Client: My target is a bacterial polymerase nucleotidyl transferase domain-containing protein.

Target sequence: MTDSKKHEVLVKKELTRILRVIRERYQPLKVILYGSTVTGQINEWSDIDLVVIKNTKRRFYDRIGEVVKLVKPRESLDVLVYTPEEYARLTKESWFVGEEVTKKGKVIYAV

Starting minibinder: MTPEQRRLAKEYRQMFPFDVLRNGDPDQGTRGLVLFKEFKAKARRLPPSEWEGEYQAMLAEWRQ

The predicted pose of the binder on its target:
């Protein structure tokens, strides 16, 4: 098994663990997976890319810290947390959110 | 890649620049993630000796 293939197995296992923790302890409205994990081309530099939709009044930075503290990721995790209103706006106003997250991403959890 | 280079690659892959996010909003945070992904894509194609320079260039761009 190549180093890249070993990393792919670890990333997929880690995603399963992370989603369980987020669903059970953070309880968001939606989780969207995007990036290389969706497209299937996972290499040694690949990470887990998540967008989490949650009703919250916490500052943007604090939301990310809260998730990381709960999850304690074992592999690279890039996570952003938006409110529903922020996500709706950014889907329209940010090429990245509209294209990479909303169009190409995969909703892996929703209430 | 040597074991030391592999360890260093892991560190940079995990070095999301939280310090720049401290006063950030959703727009700044989104832009920062995009820049970080671009840095990682570049760094993968570069020798380790160039990684710190590229990381600092990303931070400088994000702070604009």
């Amino acid at each position: 098994m190549t180093d890249s293939k070993k990393h792919e197995v670890l990333v997929k296992k880690e995603l399963t663990r992370i989603l369980r923790v987020i669903r059970e302890r953070y309880q968001p409205l939606k989780v969207i997976l995007y990036g290389s994990t969706v497209t299937g081309q996972i290499n040694e530099w690949s990470d887990i890319d998540l967008v989490v939709i949650k009703n919250t009044k916490r500052r943007f930075y604090d939301r990310i810290g809260e998730v990381v503290k709960l999850v304690k990721p074992r592999e690279s995790l890039d996570v952003l947390v938006y409110t529903p209103e922020e996500y709706a706006r950014l889907t329209k106003e940010s090429w990245f959110v509209g294209e990479e997250v909303t169009k190409k991403g995969k909703v892996i959890y929703a209430v | 890649m040597t074991p030391e280079q592999r360890r260093l690659a892991k560190e940079y892959r995990q070095m999301f620049p939280f310090d720049v996010l401290r006063n950030g909003d959703p727009d700044q945070g989104t832009r920062g993630l995009v820049l970080f992904k671009e840095f990682k894509a570049k760094a993968r194609r570069l020798p380790p000796s160039e990684w710190e320079g590229e990381y600092q260039a990303m931070l400088a761009e994000w702070r604009q």

Consultant: The complexes of target and binder are modelled, so every structure and binding outcome here is a prediction rather than a measurement.

Client: In the binder's second helix, T30 hydrogen-bonds to target Y82. Would T30E help or hurt the interaction?

Consultant: It is predicted to hurt badly, and the mutant has no reliable placement on the target. Glutamate is probably too long and too charged to replace threonine in these largely hydrophobic surroundings.

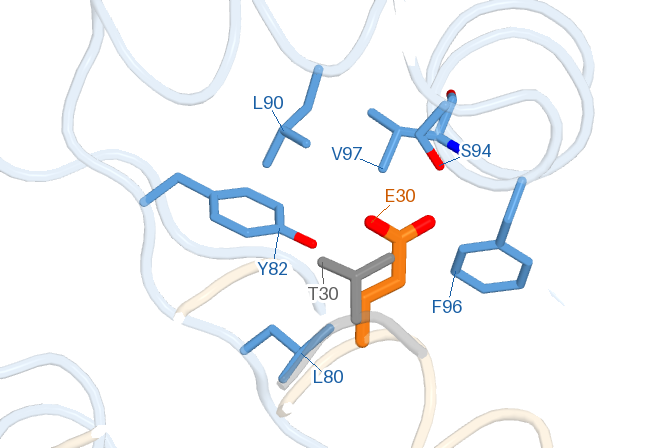
T30E laid onto the starting pose near target Y82 and F96, with the old side chain gray, the new one orange and target residues blue. These views use one predicted model apiece and draw its polar contacts as dashes; the description keeps to bonds found in a majority of the models.

Client: Y12, in the binder's first helix, grazes target W45. Is the binder worse after Y12F than the template, meaning the best design so far?

Consultant: No, predicted binding is about the same, so Y12 stays. The phenylalanine rests against target W45, and the hydroxyl appears to matter little.

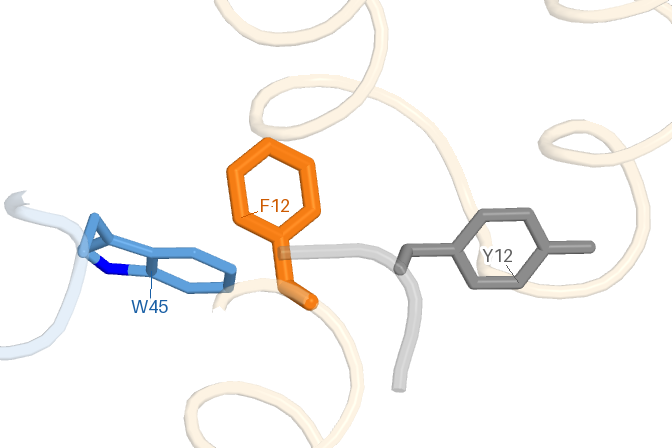
Y12F beside target W45.

Client: Back at binder T30 and its bond to target Y82, does T30M push affinity up or down?

Consultant: Far down in the prediction, with no dependable pose. Since charged and hydrophobic replacements both fail, the site likely needs threonine's compact shape, its hydroxyl, or both.

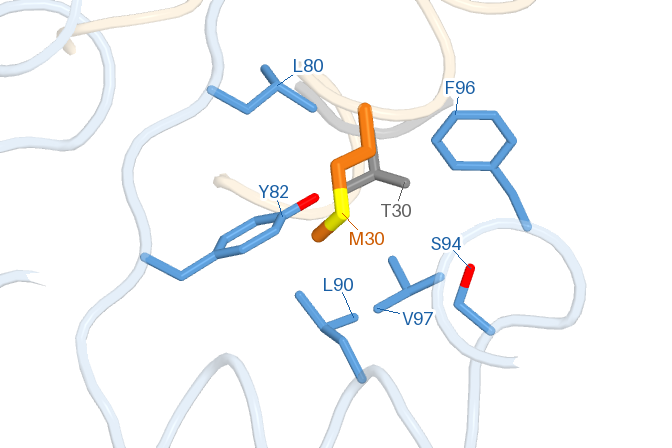
T30M laid onto the starting pose near target Y82, L90 and F96.

Client: Binder D25 sits in a loop and brushes target F60. Would D25T help or hurt?

Consultant: It is predicted to help, and this mutant becomes the template. Threonine also only skims target F60, while binder R13 gains a backbone hydrogen bond to target S76. Removing a charge beside an aromatic ring may be useful, but the contacts offer no clear explanation.

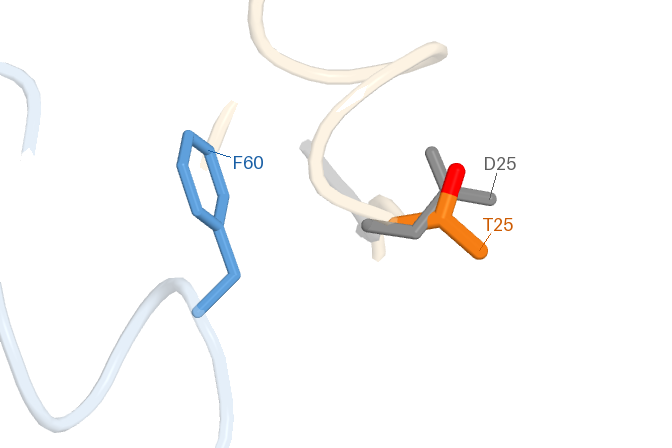
D25T beside target F60.

Client: F16, in the binder's first helix, lightly touches target I64 and L77. Is the F16I mutant worse than the template?

Consultant: No, it is expected to bind about as well, and F16 stays. Isoleucine just reaches target V68, apparently trading one marginal contact for another.

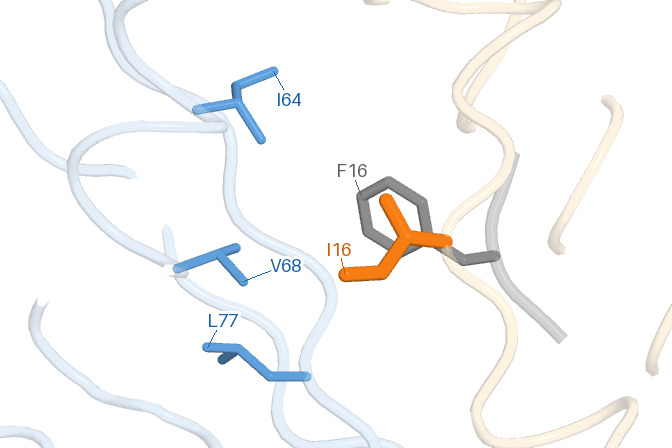
F16I with target I64, V68 and L77.

Client: D27, in the binder's second helix, forms a salt bridge with target R89 but lies near the target's negative E93. Does D27L move affinity up or down?

Consultant: Predicted affinity falls sharply, and no convincing complex forms. Losing the salt bridge probably outweighs any relief from repulsion.

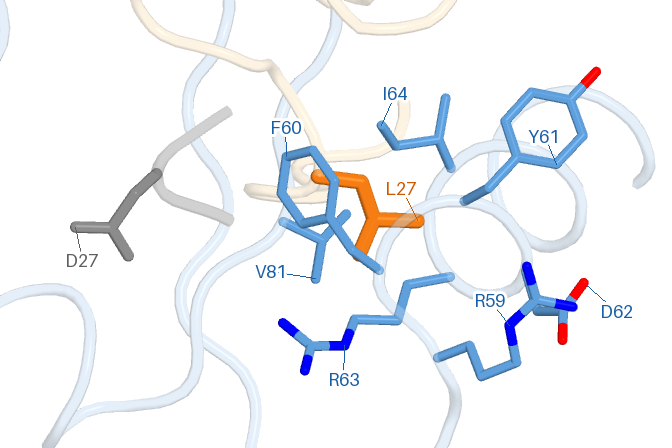
D27L laid onto the template's pose, with target R59, F60 and Y61.

Client: Would the smaller substitution D27V help or hurt at that same partner of target R89?

Consultant: It is also predicted to hurt greatly, leaving the pose uncertain. Two differently shaped hydrophobic residues fail, which suggests that the negative charge matters. The template keeps D27.

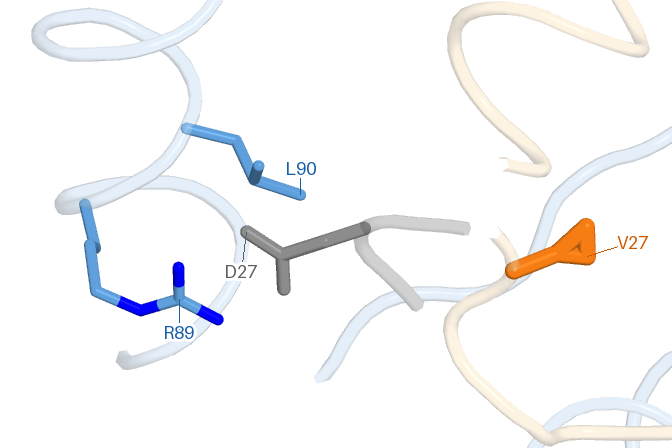
D27V laid onto the template's pose near target R89 and L90.

Client: Is the binder worse if F16Q puts a polar group where the ring grazes target I64 and L77?

Consultant: No, computed binding hardly changes, and the template stands. Glutamine brushes target E75, S76 and L77. With aromatic, branched and polar residues faring alike, this position seems to contribute little.

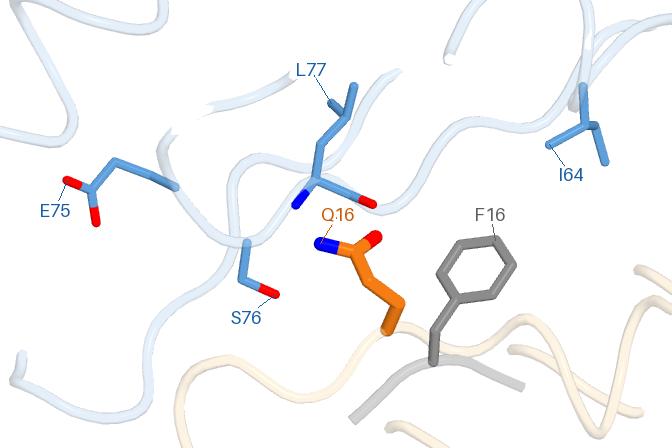
F16Q with target I64, E75, S76 and L77.

Client: P26 begins the binder's second helix, against target F60, Y82 and E86. Which way does P26Q push affinity?

Consultant: Down, by the prediction, so proline stays. Glutamine meets the same target residues, so those contacts don't explain the loss. A longer, flexible polar chain may fit less comfortably.

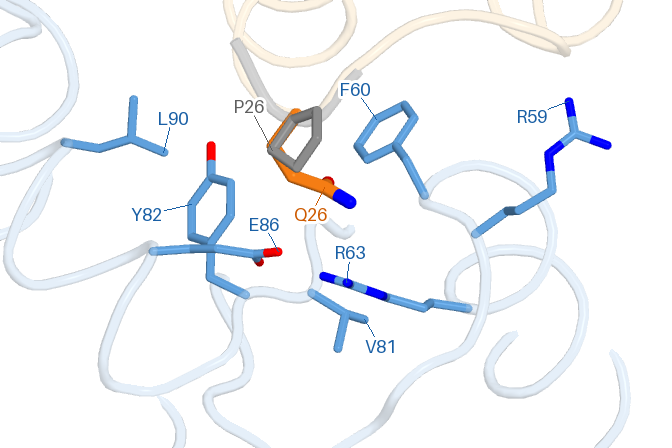
P26Q among target F60, Y82 and E86.

Client: In the binder's first helix, M15 has no lasting target contact, and L21 rests on target Y61 and I64. Would M15R and L21Y together help or hurt?

Consultant: They are predicted to help greatly, and both enter the template. Binder R15 makes no steady contact, while Y21 keeps leucine's partners and adds target F60 and L80. Binder R13 also gains a salt bridge to target D47. The larger ring plausibly fills the hydrophobic patch better, though neither mutation is tried alone, so the gain belongs to the pair.

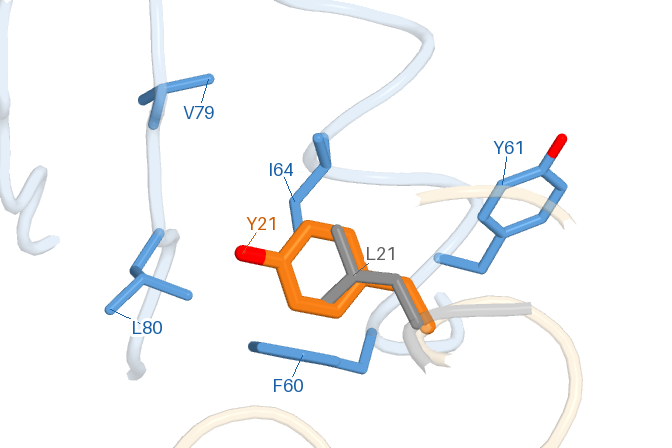
L21Y among target F60, Y61, I64 and L80.

Client: Q14, in that same binder helix, makes no consistent target contact. Is Q14E worse than the template?

Consultant: No, it is predicted to bind better and is carried forward. Glutamate has no steady partner either, though binder Q5 now touches target W45. An effect on helix stability or overall charge is possible, but the contacts leave the cause open.

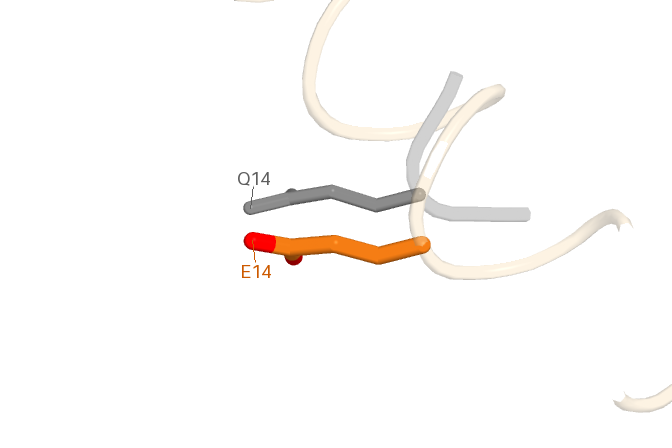
Q14E, with no target residue near enough to draw.

Client: In the binder's second helix, P26 now lies against target F60 and E86, and V34 against target F96. Do P26K and V34M together send affinity up or down?

Consultant: Steeply down in the prediction, without a trustworthy pose, so neither is kept. Both lengthen a side chain and could crowd the interface, but either might be responsible.

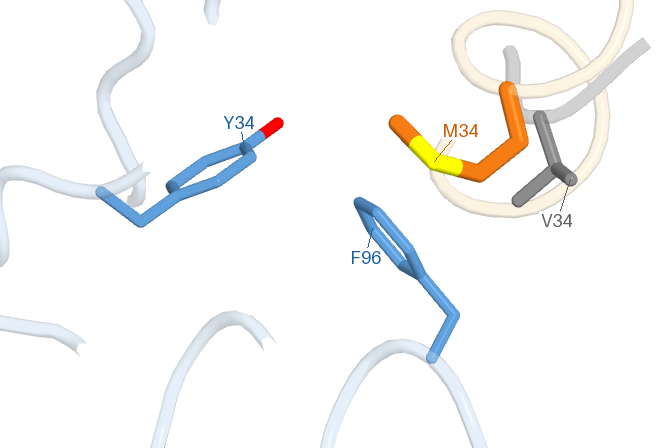
V34M laid onto the template's pose near target Y34 and F96.

Client: R22, in the binder's first helix, leans on target Y61, close to the target's likewise positive R59. Would R22P help or hurt?

Consultant: It is expected to hurt a great deal. Proline holds no steady target contact, and binder P17 also loses touch with target Y61. Besides removing packing, proline probably disturbs the helix, since it lacks a backbone amide hydrogen.

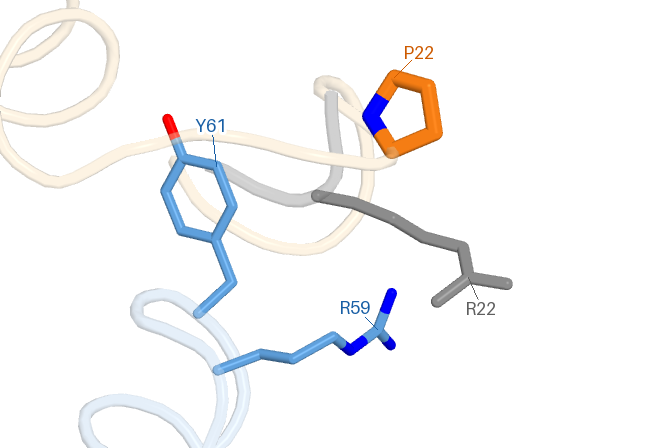
R22P with target R59 and Y61.

Client: L33, in the binder's second helix, sits against target D78 and L80. Is L33K worse than the template?

Consultant: Yes, predicted binding is weaker. Lysine forms salt bridges with target D49 and D78 and touches target Y34 and F96, but leaves target L80. Binder K37 already pairs with those acids, so more bridges may not repay the cost of stripping water from another charge.

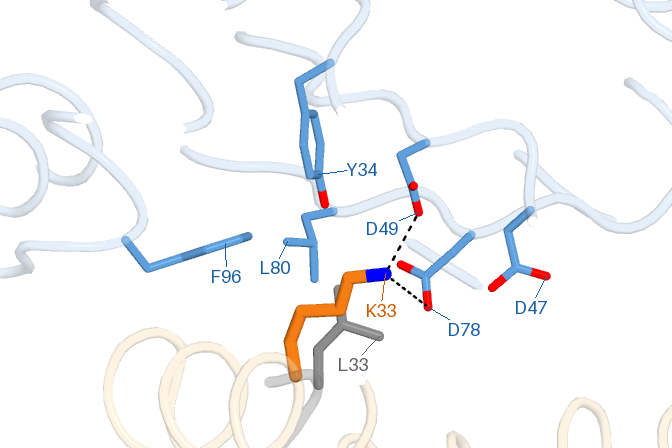
L33K among target D49, D78, L80 and F96.

Client: Binder V34 touches target F96. Does V34A raise or lower affinity?

Consultant: It lowers the computed affinity, so valine stays. Alanine still reaches target F96, but presumably covers less of the ring.

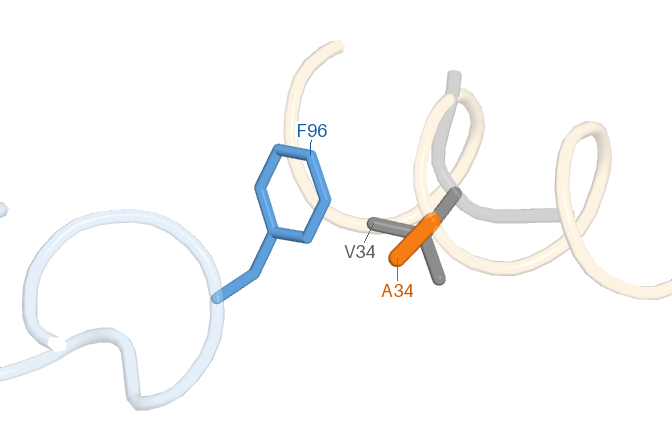
V34A beside target F96.

Client: Would P26A help or hurt, where the binder's proline meets target F60 and E86?

Consultant: Neither, really, in the prediction, so the template is unchanged. Alanine touches both, along with target Y82. Set beside the glutamine result, this suggests that compactness matters more than proline's ring.

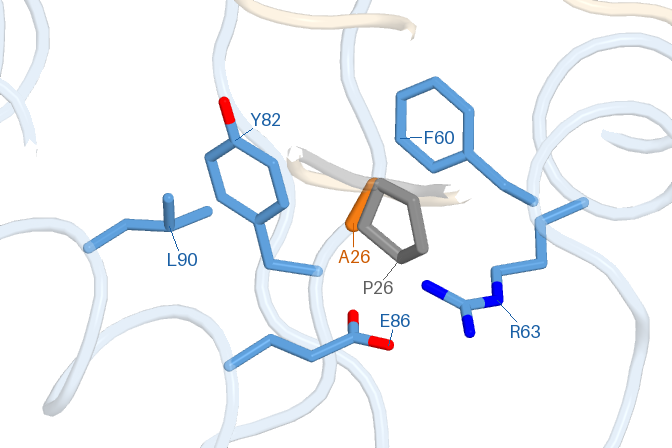
P26A among target F60, Y82 and E86.

Client: Which design is best overall?

Consultant: The one carrying Q14E, M15R, L21Y and D25T, which is predicted to bind far better than the start, with a confidently modelled interface.

Its sequence: MTPEQRRLAKEYRERFPFDVYRNGTPDQGTRGLVLFKEFKAKARRLPPSEWEGEYQAMLAEWRQ

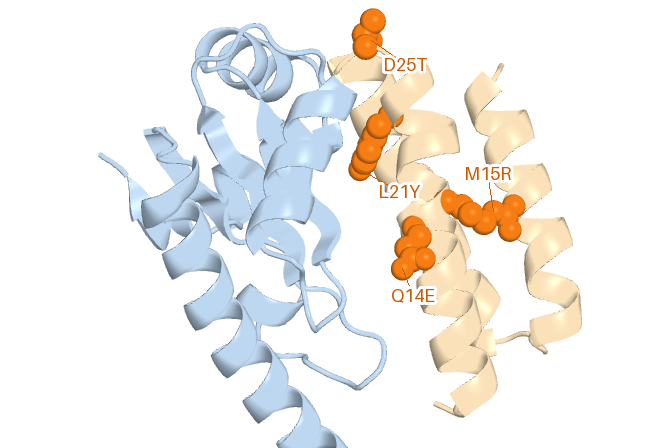
The whole final complex, with the target pale blue, the binder pale orange and side chains that differ from the start as orange spheres.

Client: What does this target want from a binder?

Consultant: On the binder's first helix, the predictions favor tyrosine at 21, introduced alongside R15, against target F60, Y61, I64 and L80, and arginine at 22 against target Y61. They also prefer binder E14 and T25, for less clear reasons, while positions 12 and 16 tolerate the changes tried.

Along the binder's second helix, they favor a compact residue at 26, aspartate at 27 for target R89, threonine at 30 for target Y82, leucine at 33 for target L80, and valine at 34 for target F96. Binder K37 and K40 pair with the target's acidic D47, D49 and D78, and binder R44 and W51 lie against target W45, though no mutant tests these.

The predictions argue against long side chains at binder positions 26 and 30, hydrophobic replacements at 27, proline at 22, a smaller residue at 34, and lysine at 33, even though it adds salt bridges.